# An Antibody Fv on the Strand-and-Loop Surface of a Cupin Domain

## The covered surface

The surface that this binder covers on the target, a cupin type-2 domain-containing protein, joins a greasy patch of strand residues to loops rich in proline and glycine, with charged side chains among them. The binder is an antibody Fv, made of a heavy variable domain (VH) and a light variable domain (VL). Every structure and every verdict on binding given here is computed, not measured in an experiment.

Target sequence: MPPIDLTETADALPEAWSSLPLGLPGPTALKVLRMDGRPLPPERHDAAEALLVLDGVLRLLVDGVPVELRAGQLFVVGAGVEHAVAPGSTGTLVLVEPAAAA

Starting binder: VH: EVQLVESGGGLVQPGGSLRLSCAASGLTFSDDDMSWVRQAPGKGLEWVSVFGLKGRTNNADSVKGRFTISRDNSKNTLYLQMNSLRAEDTAVYYCARIAVVTDNGVWGQGTTVTVSS VL: DIQMTQSPSSLSASVGDRVTITCRASQSILFALNWYQQKPGKAPKLLIYAASTLASGVPSRFSGSGSGTDFTLTISSLQPEDFAIYYCQELYNYYDSMTFGPGTKVDIK

Co-folded model of the target and the binder:
Amino acid sequence: MPPIDLTETADALPEAWSSLPLGLPGPTALKVLRMDGRPLPPERHDAAEALLVLDGVLRLLVDGVPVELRAGQLFVVGAGVEHAVAPGSTGTLVLVEPAAAA
Amino acid sequence: EVQLVESGGGLVQPGGSLRLSCAASGLTFSDDDMSWVRQAPGKGLEWVSVFGLKGRTNNADSVKGRFTISRDNSKNTLYLQMNSLRAEDTAVYYCARIAVVTDNGVWGQGTTVTVSS
Amino acid sequence: DIQMTQSPSSLSASVGDRVTITCRASQSILFALNWYQQKPGKAPKLLIYAASTLASGVPSRFSGSGSGTDFTLTISSLQPEDFAIYYCQELYNYYDSMTFGPGTKVDIK
């Protein structure tokens, strides 16, 4: 399989904050999305997810505590931990999370 | 110990042009979003323009088409080119980094622009 | 565009009073709100960011609350140095417009 250029893939997506699955074997999903500066409401998930900033910045509130990720940084949000995307998050975000249940 | 110092303000006639500068110490502009915010005499604060990461820029509708924000990374300096100036552009102009989720906000002291016949 | 209003436009209060200032957005801005204090001839000073987080060095008598469209800045016991104009700012439209409220002037009674 040819290598995937994550930045080019994210830039080609029609919508910001809409993730594209990249195809992993097994129970784990690898996804990419484009961040556009818009904040997102608080959410939480039944399982942990990893957030990797490829370029730009991700600004989070994690249980109300600010976390800022820059290019090359990764953060794992634990299961049940509330998190929100703050304004000014921009660039390419890679997600690692459980694959969707059938 | 981040400092922002604006300069380039002055008296100018309507229709004229002026370029404001914002010199930074203790921060690298290429790593941050930077804004211009203005305040007319006796009035409130008005966001004017942003120079963001990856070169993303925008201007407030009130100045769109007349003002251009730019950055010179080699001089660590932010600029605001103001063309077709009007009396309502009279204000103190602040250079600022706006805090979002970390306590990293910083404002300069401002530079005064007066647009008068 | 998001319109921001503040209430009241001005107030008079005595040292020791509890002061409450309200900021309203024309649509939900989630938690994307800053509060500033400004004294004459000075740049604005950040008090609160992300609606409720106190900026470093700001006295604990200041607090922020709210989310969505309605936000409140509270000064629990007004001090002489707190007489100033207070502004809110929305950061929801971060790269498009970051609209300030019109300000609330707090004067000595």
């Amino acid at each position: 399989m040819p290598p995937i250029d994550l930045t080019e893939t994210a830039d080609a997506l029609p919508e910001a904050w809409s993730s594209l699955p990249l195809g992993l074997p097994g129970p784990t999903a690898l996804k990419v999305l484009r961040m556009d500066g818009r904040p997102l409401p608080p959410e939480r998930h039944d399982a942990a997810e990893a957030l990797l900033v490829l370029d730009g910045v991700l600004r989070l509130l994690v249980d109300g505590v600010p976390v800022e990720l820059r290019a090359g940084q990764l953060f794992v949000v634990g299961a049940g931990v509330e998190h929100a995307v703050a304004p000014g998050s921009t660039g390419t975000l890679v997600l690692v999370e459980p694959a969707a249940a059938a | 110990e981040v400092q922002l110092v604006e300069s380039g303000g002055g008296l100018v006639q309507p229709g004229g042009s002026l370029r404001l500068s914002c010199a930074a110490s203790g921060l690298t502009f290429s790593d941050d979003d930077m804004s211009w915010v203005r305040q007319a005499p006796g009035k409130g604060l008005e966001w004017v323009s942003v120079f963001g990461l990856k070169g993303r820029t925008n201007n407030a509708d009130s100045v769109k088409g007349r003002f251009t924000i730019s950055r010179d990374n080699s001089k660590n300096t932010l600029y605001l080119q103001m063309n077709s100036l009007r009396a309502e552009d009279t204000a103190v102009y602040y250079c600022a980094r706006i805090a979002v989720v970390t306590d990293n906000g910083v404002w300069g002291q401002g530079t005064t622009v007066t647009v008068s016949s | 565009d998001i319109q921001m209003t503040q209430s009241p436009s001005s107030l008079s209060a005595s040292v020791g009073d509890r002061v409450t200032i309200t900021c309203r957005a024309s649509q939900s801005i989630l938690f994307a709100l800053n509060w500033y204090q400004q004294k004459p001839g000075k740049a604005p000073k950040l008090l609160i960011y992300a609606a409720s987080t106190l900026a470093s060095g700001v006295p604990s008598r200041f607090s922020g609350s709210g989310s969505g469209t309605d936000f409140t800045l509270t000064i629990s016991s007004l001090q002489p140095e707190d007489f100033a104009i207070y502004y809110c700012q929305e950061l929801y439209n971060y790269y498009d417009s970051m609209t300030f409220g019109p300000g609330t002037k707090v004067d000595i009674k």

Numbering runs sequentially along each chain. Binder residues are marked VH or VL; the others belong to the target.

In the starting design, VH Asp32 and VH Asp33 in CDR-H1 form salt bridges with target Arg70 and Arg59, while VH Lys54 in CDR-H2 pairs with target Asp55. VH Val101 in CDR-H3 lies against target Leu61, Pro66 and Ala86. The VL loops cover target Pro39, Leu40, Pro41 and Pro87, with VL Phe31 reaching the strand patch at Leu61 and Ala84. This design is the first current lead.

## The light-chain loops over the proline-rich rim

The first variant combines three replacements: VH Lys54 to Arg, VL Leu30 to Trp and VL Phe31 to Ser. It is predicted to bind about as well as the current lead, which stays in place. VH Arg54 keeps the salt bridge with target Asp55 and adds one with Asp11. VL Ser31 loses the contacts that Phe31 made with target Leu61, Ala84, Val85, Ala86 and Pro87, but VL Trp30 now covers most of that patch as well as Pro39. The large aromatic ring at position 30 may therefore offset the small, polar serine beside it.

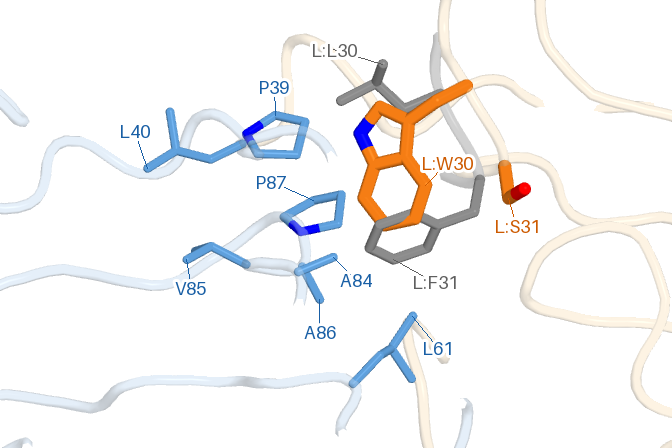
VL Leu30 to Trp and VL Phe31 to Ser near target Pro39, Leu61, Ala84, Ala86 and Pro87, with old side chains in gray, new ones in orange and target residues in blue. These views use one predicted model apiece and draw its polar contacts as dashes; the text counts only contacts that most of the models share.

A second variant pairs VH Asp33 to Tyr with VL Phe31 to Leu. It is expected to be a much weaker binder, and neither replacement is kept. In the current lead, VH Asp33 holds a salt bridge with target Arg59, and VL Phe31 covers the strand patch. The variant's predicted structure is too uncertain for its new contacts to be read. Tyrosine lacks the negative charge that suits Arg59, which may contribute, but the pair does not show which replacement matters more.

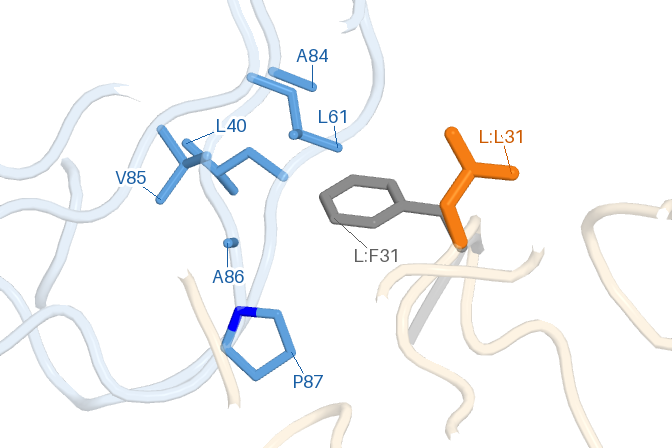
VL Phe31 to Leu near target Leu40, Leu61, Ala84, Val85, Ala86 and Pro87, with the variant laid onto the earlier design's pose.

VL Leu91 to Trp, in CDR-L3, is tested alone. The variant is a poorer predicted binder, so the current lead is unchanged. Leucine touches target Pro87; tryptophan touches both Pro87 and Ala86. The binder shifts, however, and VH Val100 loses Pro87 while VL Leu30 loses Leu40 and Pro41. The larger side chain probably needs more room than this spot offers, at the expense of its neighbors.

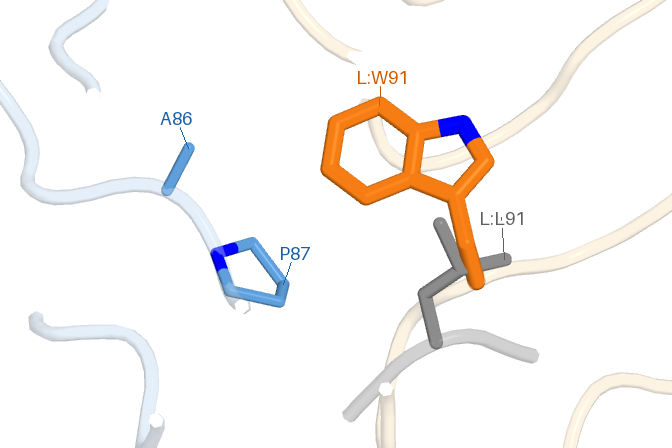
VL Leu91 to Trp beside target Ala86 and Pro87.

At the neighboring CDR-L1 loop, VL Leu30 to Ile is also a single replacement. This variant is expected to be a stronger binder and becomes the current lead. Both side chains rest on target Pro39, Leu40 and Pro41, so the listed contacts do not explain the gain. Isoleucine is as greasy as leucine but differently shaped, and it may simply fit the prolines better.

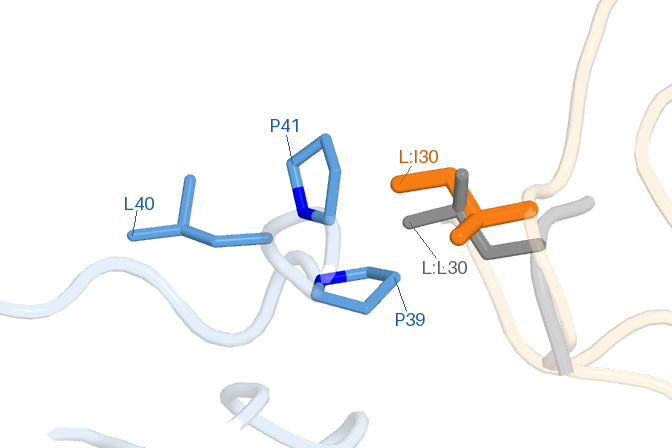
VL Leu30 to Ile against target Pro39, Leu40 and Pro41.

## CDR-H3 and the strand patch

Three replacements come next: VH Val101 to Phe, VH Asn104 to Asp and VL Tyr49 to Trp. Together they give a better predicted binder, and all three are carried forward. VH Val101 touches target Leu61 and Ala86, whereas Phe101 also reaches Arg59, Pro66 and Glu68. VL Trp49, a framework residue, gains contact with Leu61, which Tyr49 did not touch. Position 104 has no steady target contact before or after. More aromatic surface over the greasy patch is a likely reason, though the separate contributions remain unknown.

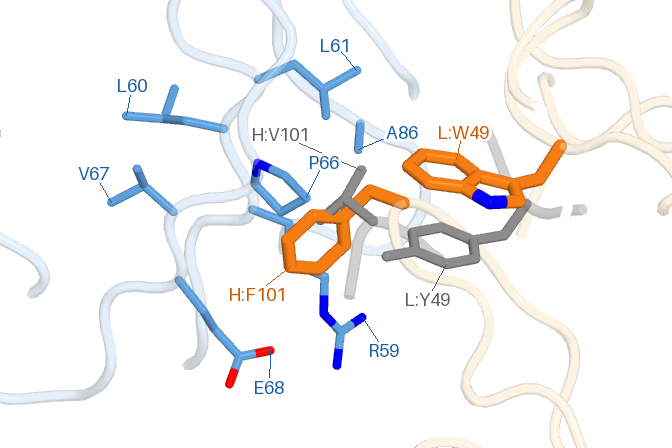
VH Val101 to Phe and VL Tyr49 to Trp around target Arg59, Leu61, Pro66, Glu68 and Ala86.

The following variant carries VH Asp31 to Lys, VH Phe101 to Tyr and VL Phe31 to Met. It is expected to be a weaker binder than the current lead, which is retained. At VH position 31, the hydrogen bond from the binder's backbone to target Arg70 survives the change of side chain. VH Tyr101 keeps most of phenylalanine's contacts and forms a hydrogen bond with Glu68. VL Met31, by contrast, has no steady contact where Phe31 touched Leu61, Ala84 and Ala86. Losing that aromatic cover may outweigh the new polar contact, but three changes arrive together.

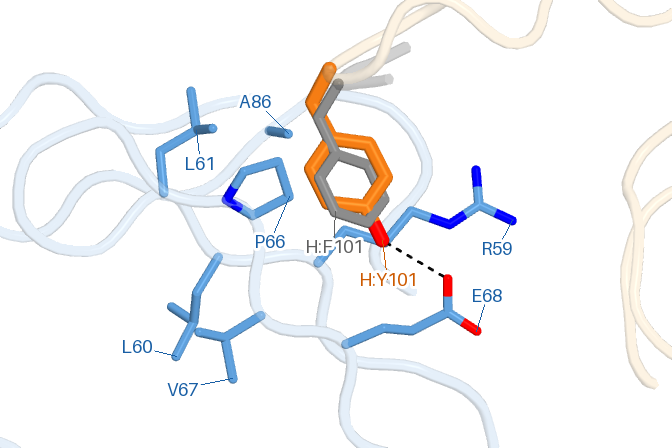
VH Phe101 to Tyr near target Arg59, Leu61, Pro66, Glu68 and Ala86.

## CDR-L3 around Pro87 and Pro39

VL Leu91 to Trp returns, now on the updated lead. Here it is a much poorer predicted binder, and leucine stays. VL Leu91 still rests on target Pro87, but no trustworthy arrangement is predicted for the tryptophan version. As before, excess bulk at this position is a reasonable suspect.

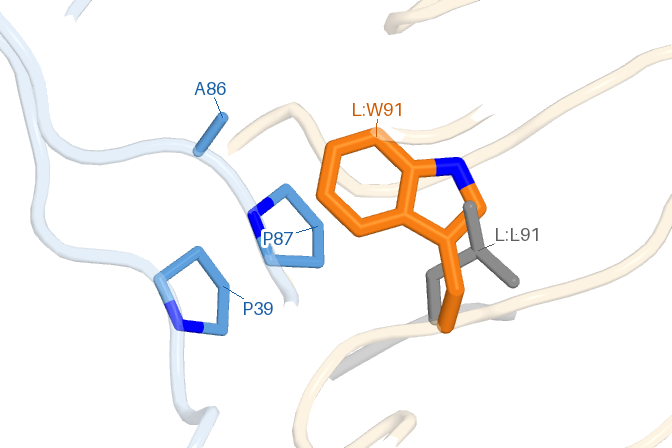
VL Leu91 to Trp near target Pro39, Ala86 and Pro87, with the variant laid onto the earlier design's pose.

One position along, VL Tyr92 to His leaves predicted binding essentially level with the current lead, so the lead does not change. Tyrosine touches target Arg38 and Pro39; histidine keeps Pro39 only, while VL Ala32 picks up Pro87. Histidine is smaller but still has a flat aromatic ring, which may be enough for the proline.

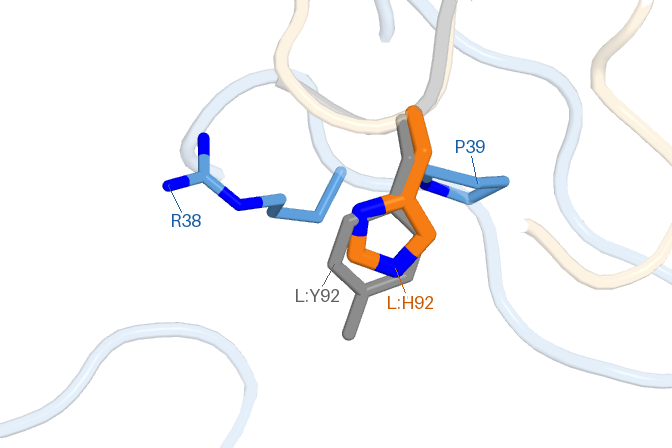
VL Tyr92 to His beside target Arg38 and Pro39.

VL Ala32 to Tyr and VL Tyr94 to Arg are then combined. The pair is expected to be a much weaker binder and is not adopted. In the current lead, the small VL Ala32 touches target Pro39, and VL Tyr94 covers Gly37, Pro87 and Gly88. The variant has no reliably predicted pose, so its contacts cannot be compared. Replacing alanine with a much larger tyrosine may crowd the interface, yet the data cannot separate this from the loss of VL Tyr94.

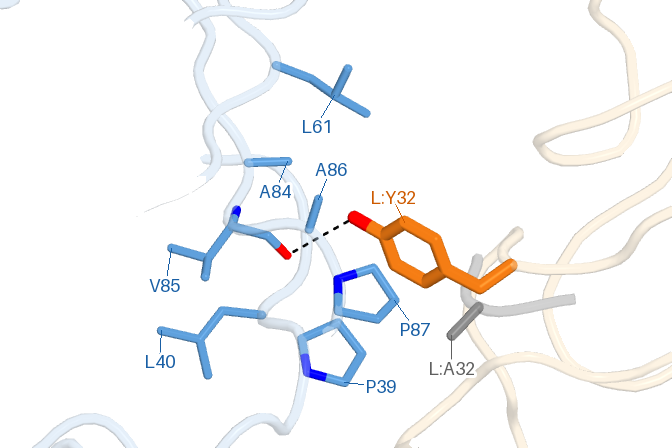
VL Ala32 to Tyr near target Pro39, Leu40, Leu61, Ala84, Val85, Ala86 and Pro87.

## The Arg59 salt bridge and the Pro39–Pro41 loop

VH Asp33 to Leu, alone in CDR-H1, yields a much poorer predicted binder; aspartate remains in the current lead. Its salt bridge with target Arg59 disappears, leucine finds no steady partner, and the binder adopts a different pose. An uncharged side chain cannot replace the attraction between aspartate and arginine, which probably helps to hold the modelled arrangement.

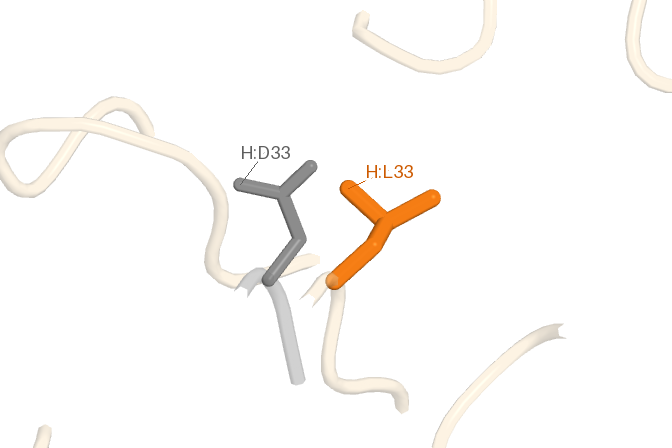
VH Asp33 to Leu with the old binder laid onto the new pose, where no target residue is close enough to be drawn.

On the light chain, VL Ile30 to Thr is joined by VL Leu91 to Val. The variant is expected to be a weaker binder, and the lead is kept. VL Ile30 spans target Pro39, Leu40 and Pro41, but Thr30 holds only Pro41. VL Val91 makes just marginal contact with Pro87. Elsewhere, VH Phe101 gains Leu60, while the backbone hydrogen bond from VH Asp31 to Arg70 is lost. Both new side chains are smaller, and threonine is more polar, so reduced greasy cover is a plausible cause.

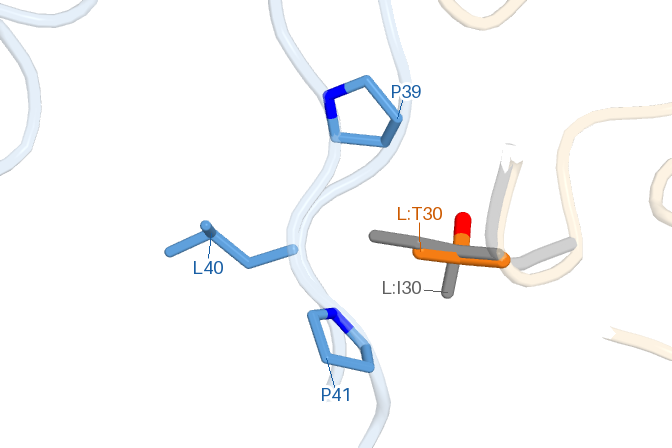
VL Ile30 to Thr at target Pro39, Leu40 and Pro41.

## CDR-H2 and CDR-H3 over Val57 and Pro66

VH Leu53 to Ile and VH Thr102 to Gly form the next pair. They make a better predicted binder, and both enter the current lead. The direct contacts shrink: VH Ile53 keeps target Val57 but gives up Thr90, and VH Gly102 no longer touches Pro66. Around them, VH Lys54 reaches Gly56, VH Phe101 gains Leu60 while losing Glu68, and the side chain of VL Tyr95 forms a hydrogen bond to the backbone of Gly88. These neighboring gains may account for the improvement, but neither replacement can claim it alone.

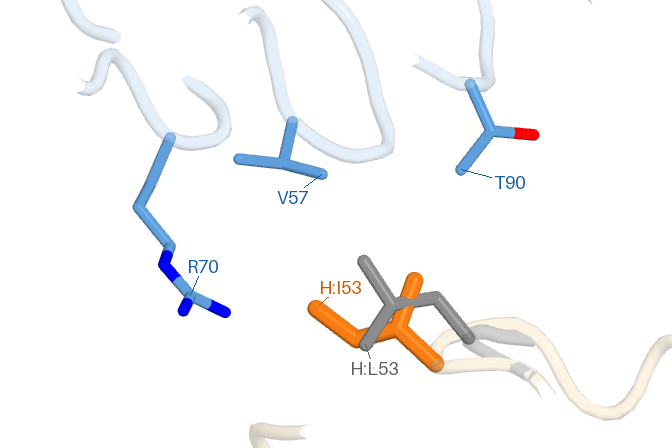
VH Leu53 to Ile near target Val57, Arg70 and Thr90.

The same two loops then carry VH Ile53 to Ser and VH Val100 to Trp. This variant is expected to be a much weaker binder, leaving the lead as it was. VH Ser53 loses target Val57 altogether. VH Trp100 exchanges valine's contact with Pro87 for Arg59 and Ala86, while VH Phe101 loses Leu60 and Leu61. A small polar side chain suits greasy Val57 poorly, and the bulky tryptophan may disturb VH Phe101; the two effects cannot be separated.

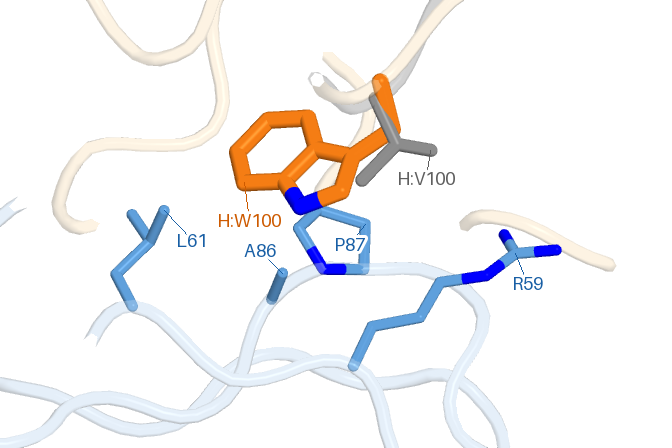
VH Val100 to Trp near target Arg59, Leu61, Ala86 and Pro87.

## Both chains across the strand patch and glycine loop

VL Phe31 to Tyr and VL Leu91 to Phe are introduced together. The result is a much poorer predicted binder, and neither is retained. VL Phe31 covers target Leu61, Ala84 and Ala86 in the current lead, next to VL Leu91 on Pro87. No dependable pose emerges for the variant. Tyrosine brings a polar hydroxyl to a greasy patch, and phenylalanine is bulkier than leucine; either could be unfavorable.

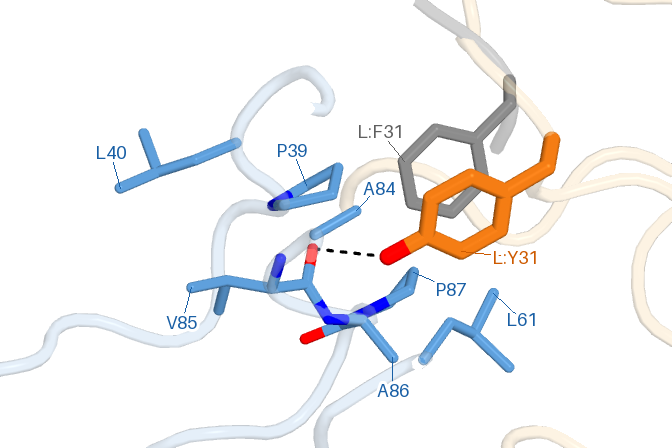
VL Phe31 to Tyr near target Pro39, Leu40, Leu61, Ala84, Val85, Ala86 and Pro87.

Next, VH Phe101 to Ile accompanies VL Tyr95 to Asn. The variant is expected to be a weaker binder, so the lead stands. VH Ile101 retains target Arg59, Leu61, Pro66 and Ala86 but loses Leu60. VL Asn95 loses every steady contact that Tyr95 made with Gly37, Gly88 and Thr90, including its hydrogen bond. VH Asp32 gains a salt bridge with Arg70 as VH Asp33 loses the one with Arg59. Asparagine's smaller, non-aromatic side chain probably covers the glycine loop less well, though VH position 101 may also contribute.

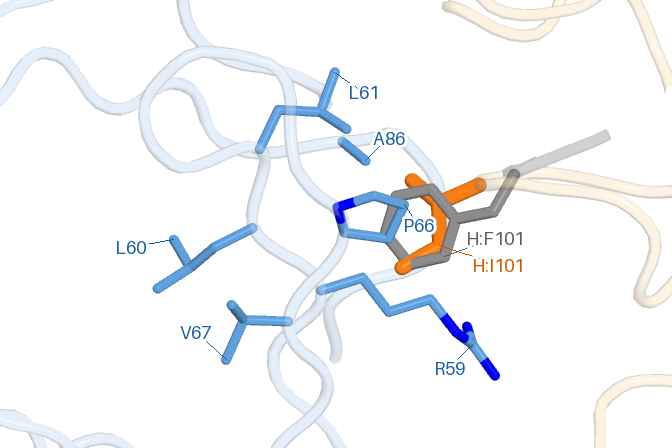
VH Phe101 to Ile near target Arg59, Leu60, Leu61, Pro66, Val67 and Ala86.

VL Ile30 to Tyr is paired with VL Tyr94 to Gln. Together they give a much poorer predicted binder, and the current lead is not replaced. VL Tyr30 still touches target Pro39, Leu40 and Pro41. VL Gln94 gives up tyrosine's packing on Pro87 and Gly88 for a side-chain hydrogen bond to the backbone of Gly88. Across the interface, VH Asp33 loses its salt bridge with Arg59 and VH Ile53 loses Val57. The loss of that charge pair may explain much of the drop, but not which replacement causes it.

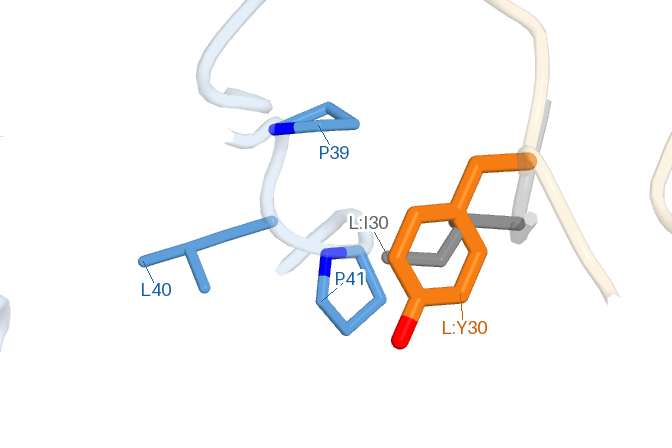
VL Ile30 to Tyr against target Pro39, Leu40 and Pro41.

## The final interface

The overall best design is the lead established by VH Leu53 to Ile with VH Thr102 to Gly. It also carries VL Leu30 to Ile, VH Val101 to Phe, VH Asn104 to Asp and VL Tyr49 to Trp. It is expected to be a much stronger binder than the starting design, and its modelled interface is confident.

Final binder: VH: EVQLVESGGGLVQPGGSLRLSCAASGLTFSDDDMSWVRQAPGKGLEWVSVFGIKGRTNNADSVKGRFTISRDNSKNTLYLQMNSLRAEDTAVYYCARIAVFGDDGVWGQGTTVTVSS VL: DIQMTQSPSSLSASVGDRVTITCRASQSIIFALNWYQQKPGKAPKLLIWAASTLASGVPSRFSGSGSGTDFTLTISSLQPEDFAIYYCQELYNYYDSMTFGPGTKVDIK

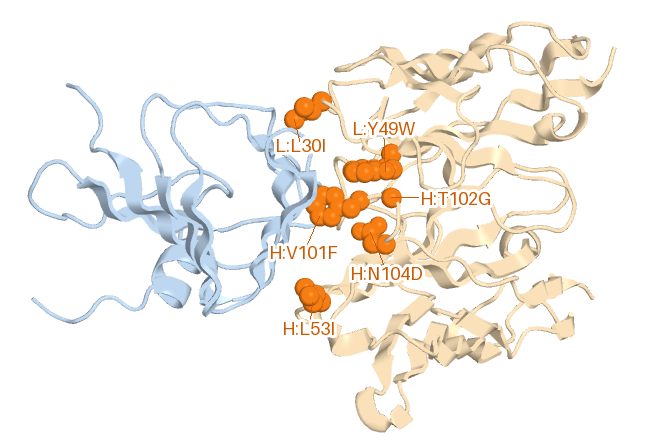
The whole final complex, with the target in pale blue, the binder in pale orange and the side chains that differ from the start as orange spheres.

## What this target wants from a binder

The predictions favor a negative charge at VH position 33 to meet target Arg59. Leucine alone is much worse there, and tyrosine also fails to hold predicted binding within a pair. Over the strand patch, they favor phenylalanine at VH position 101, supported by VL Trp49, although these arrived together. VL Phe31 adds aromatic cover; serine is tolerated only in the variant that also has VL Trp30.

Against target Pro39, Leu40 and Pro41, isoleucine at VL position 30 has the clearest support, having improved on leucine by itself. Leucine at VL position 91 suits Pro87, and tryptophan there is best avoided: it lowers predicted binding on two different leads. Tyrosines at VL positions 94 and 95 appear useful around Gly37, Pro87 and Gly88, but their replacements were never isolated. VL position 92 accepts tyrosine or histidine.

At VH position 53, a greasy side chain such as isoleucine seems to suit Val57 better than serine, again with the doubt that comes from paired changes. Overall, the predictions favor keeping the Arg59 charge pair, covering the greasy patch with well-fitted side chains, and avoiding extra bulk beside Pro87.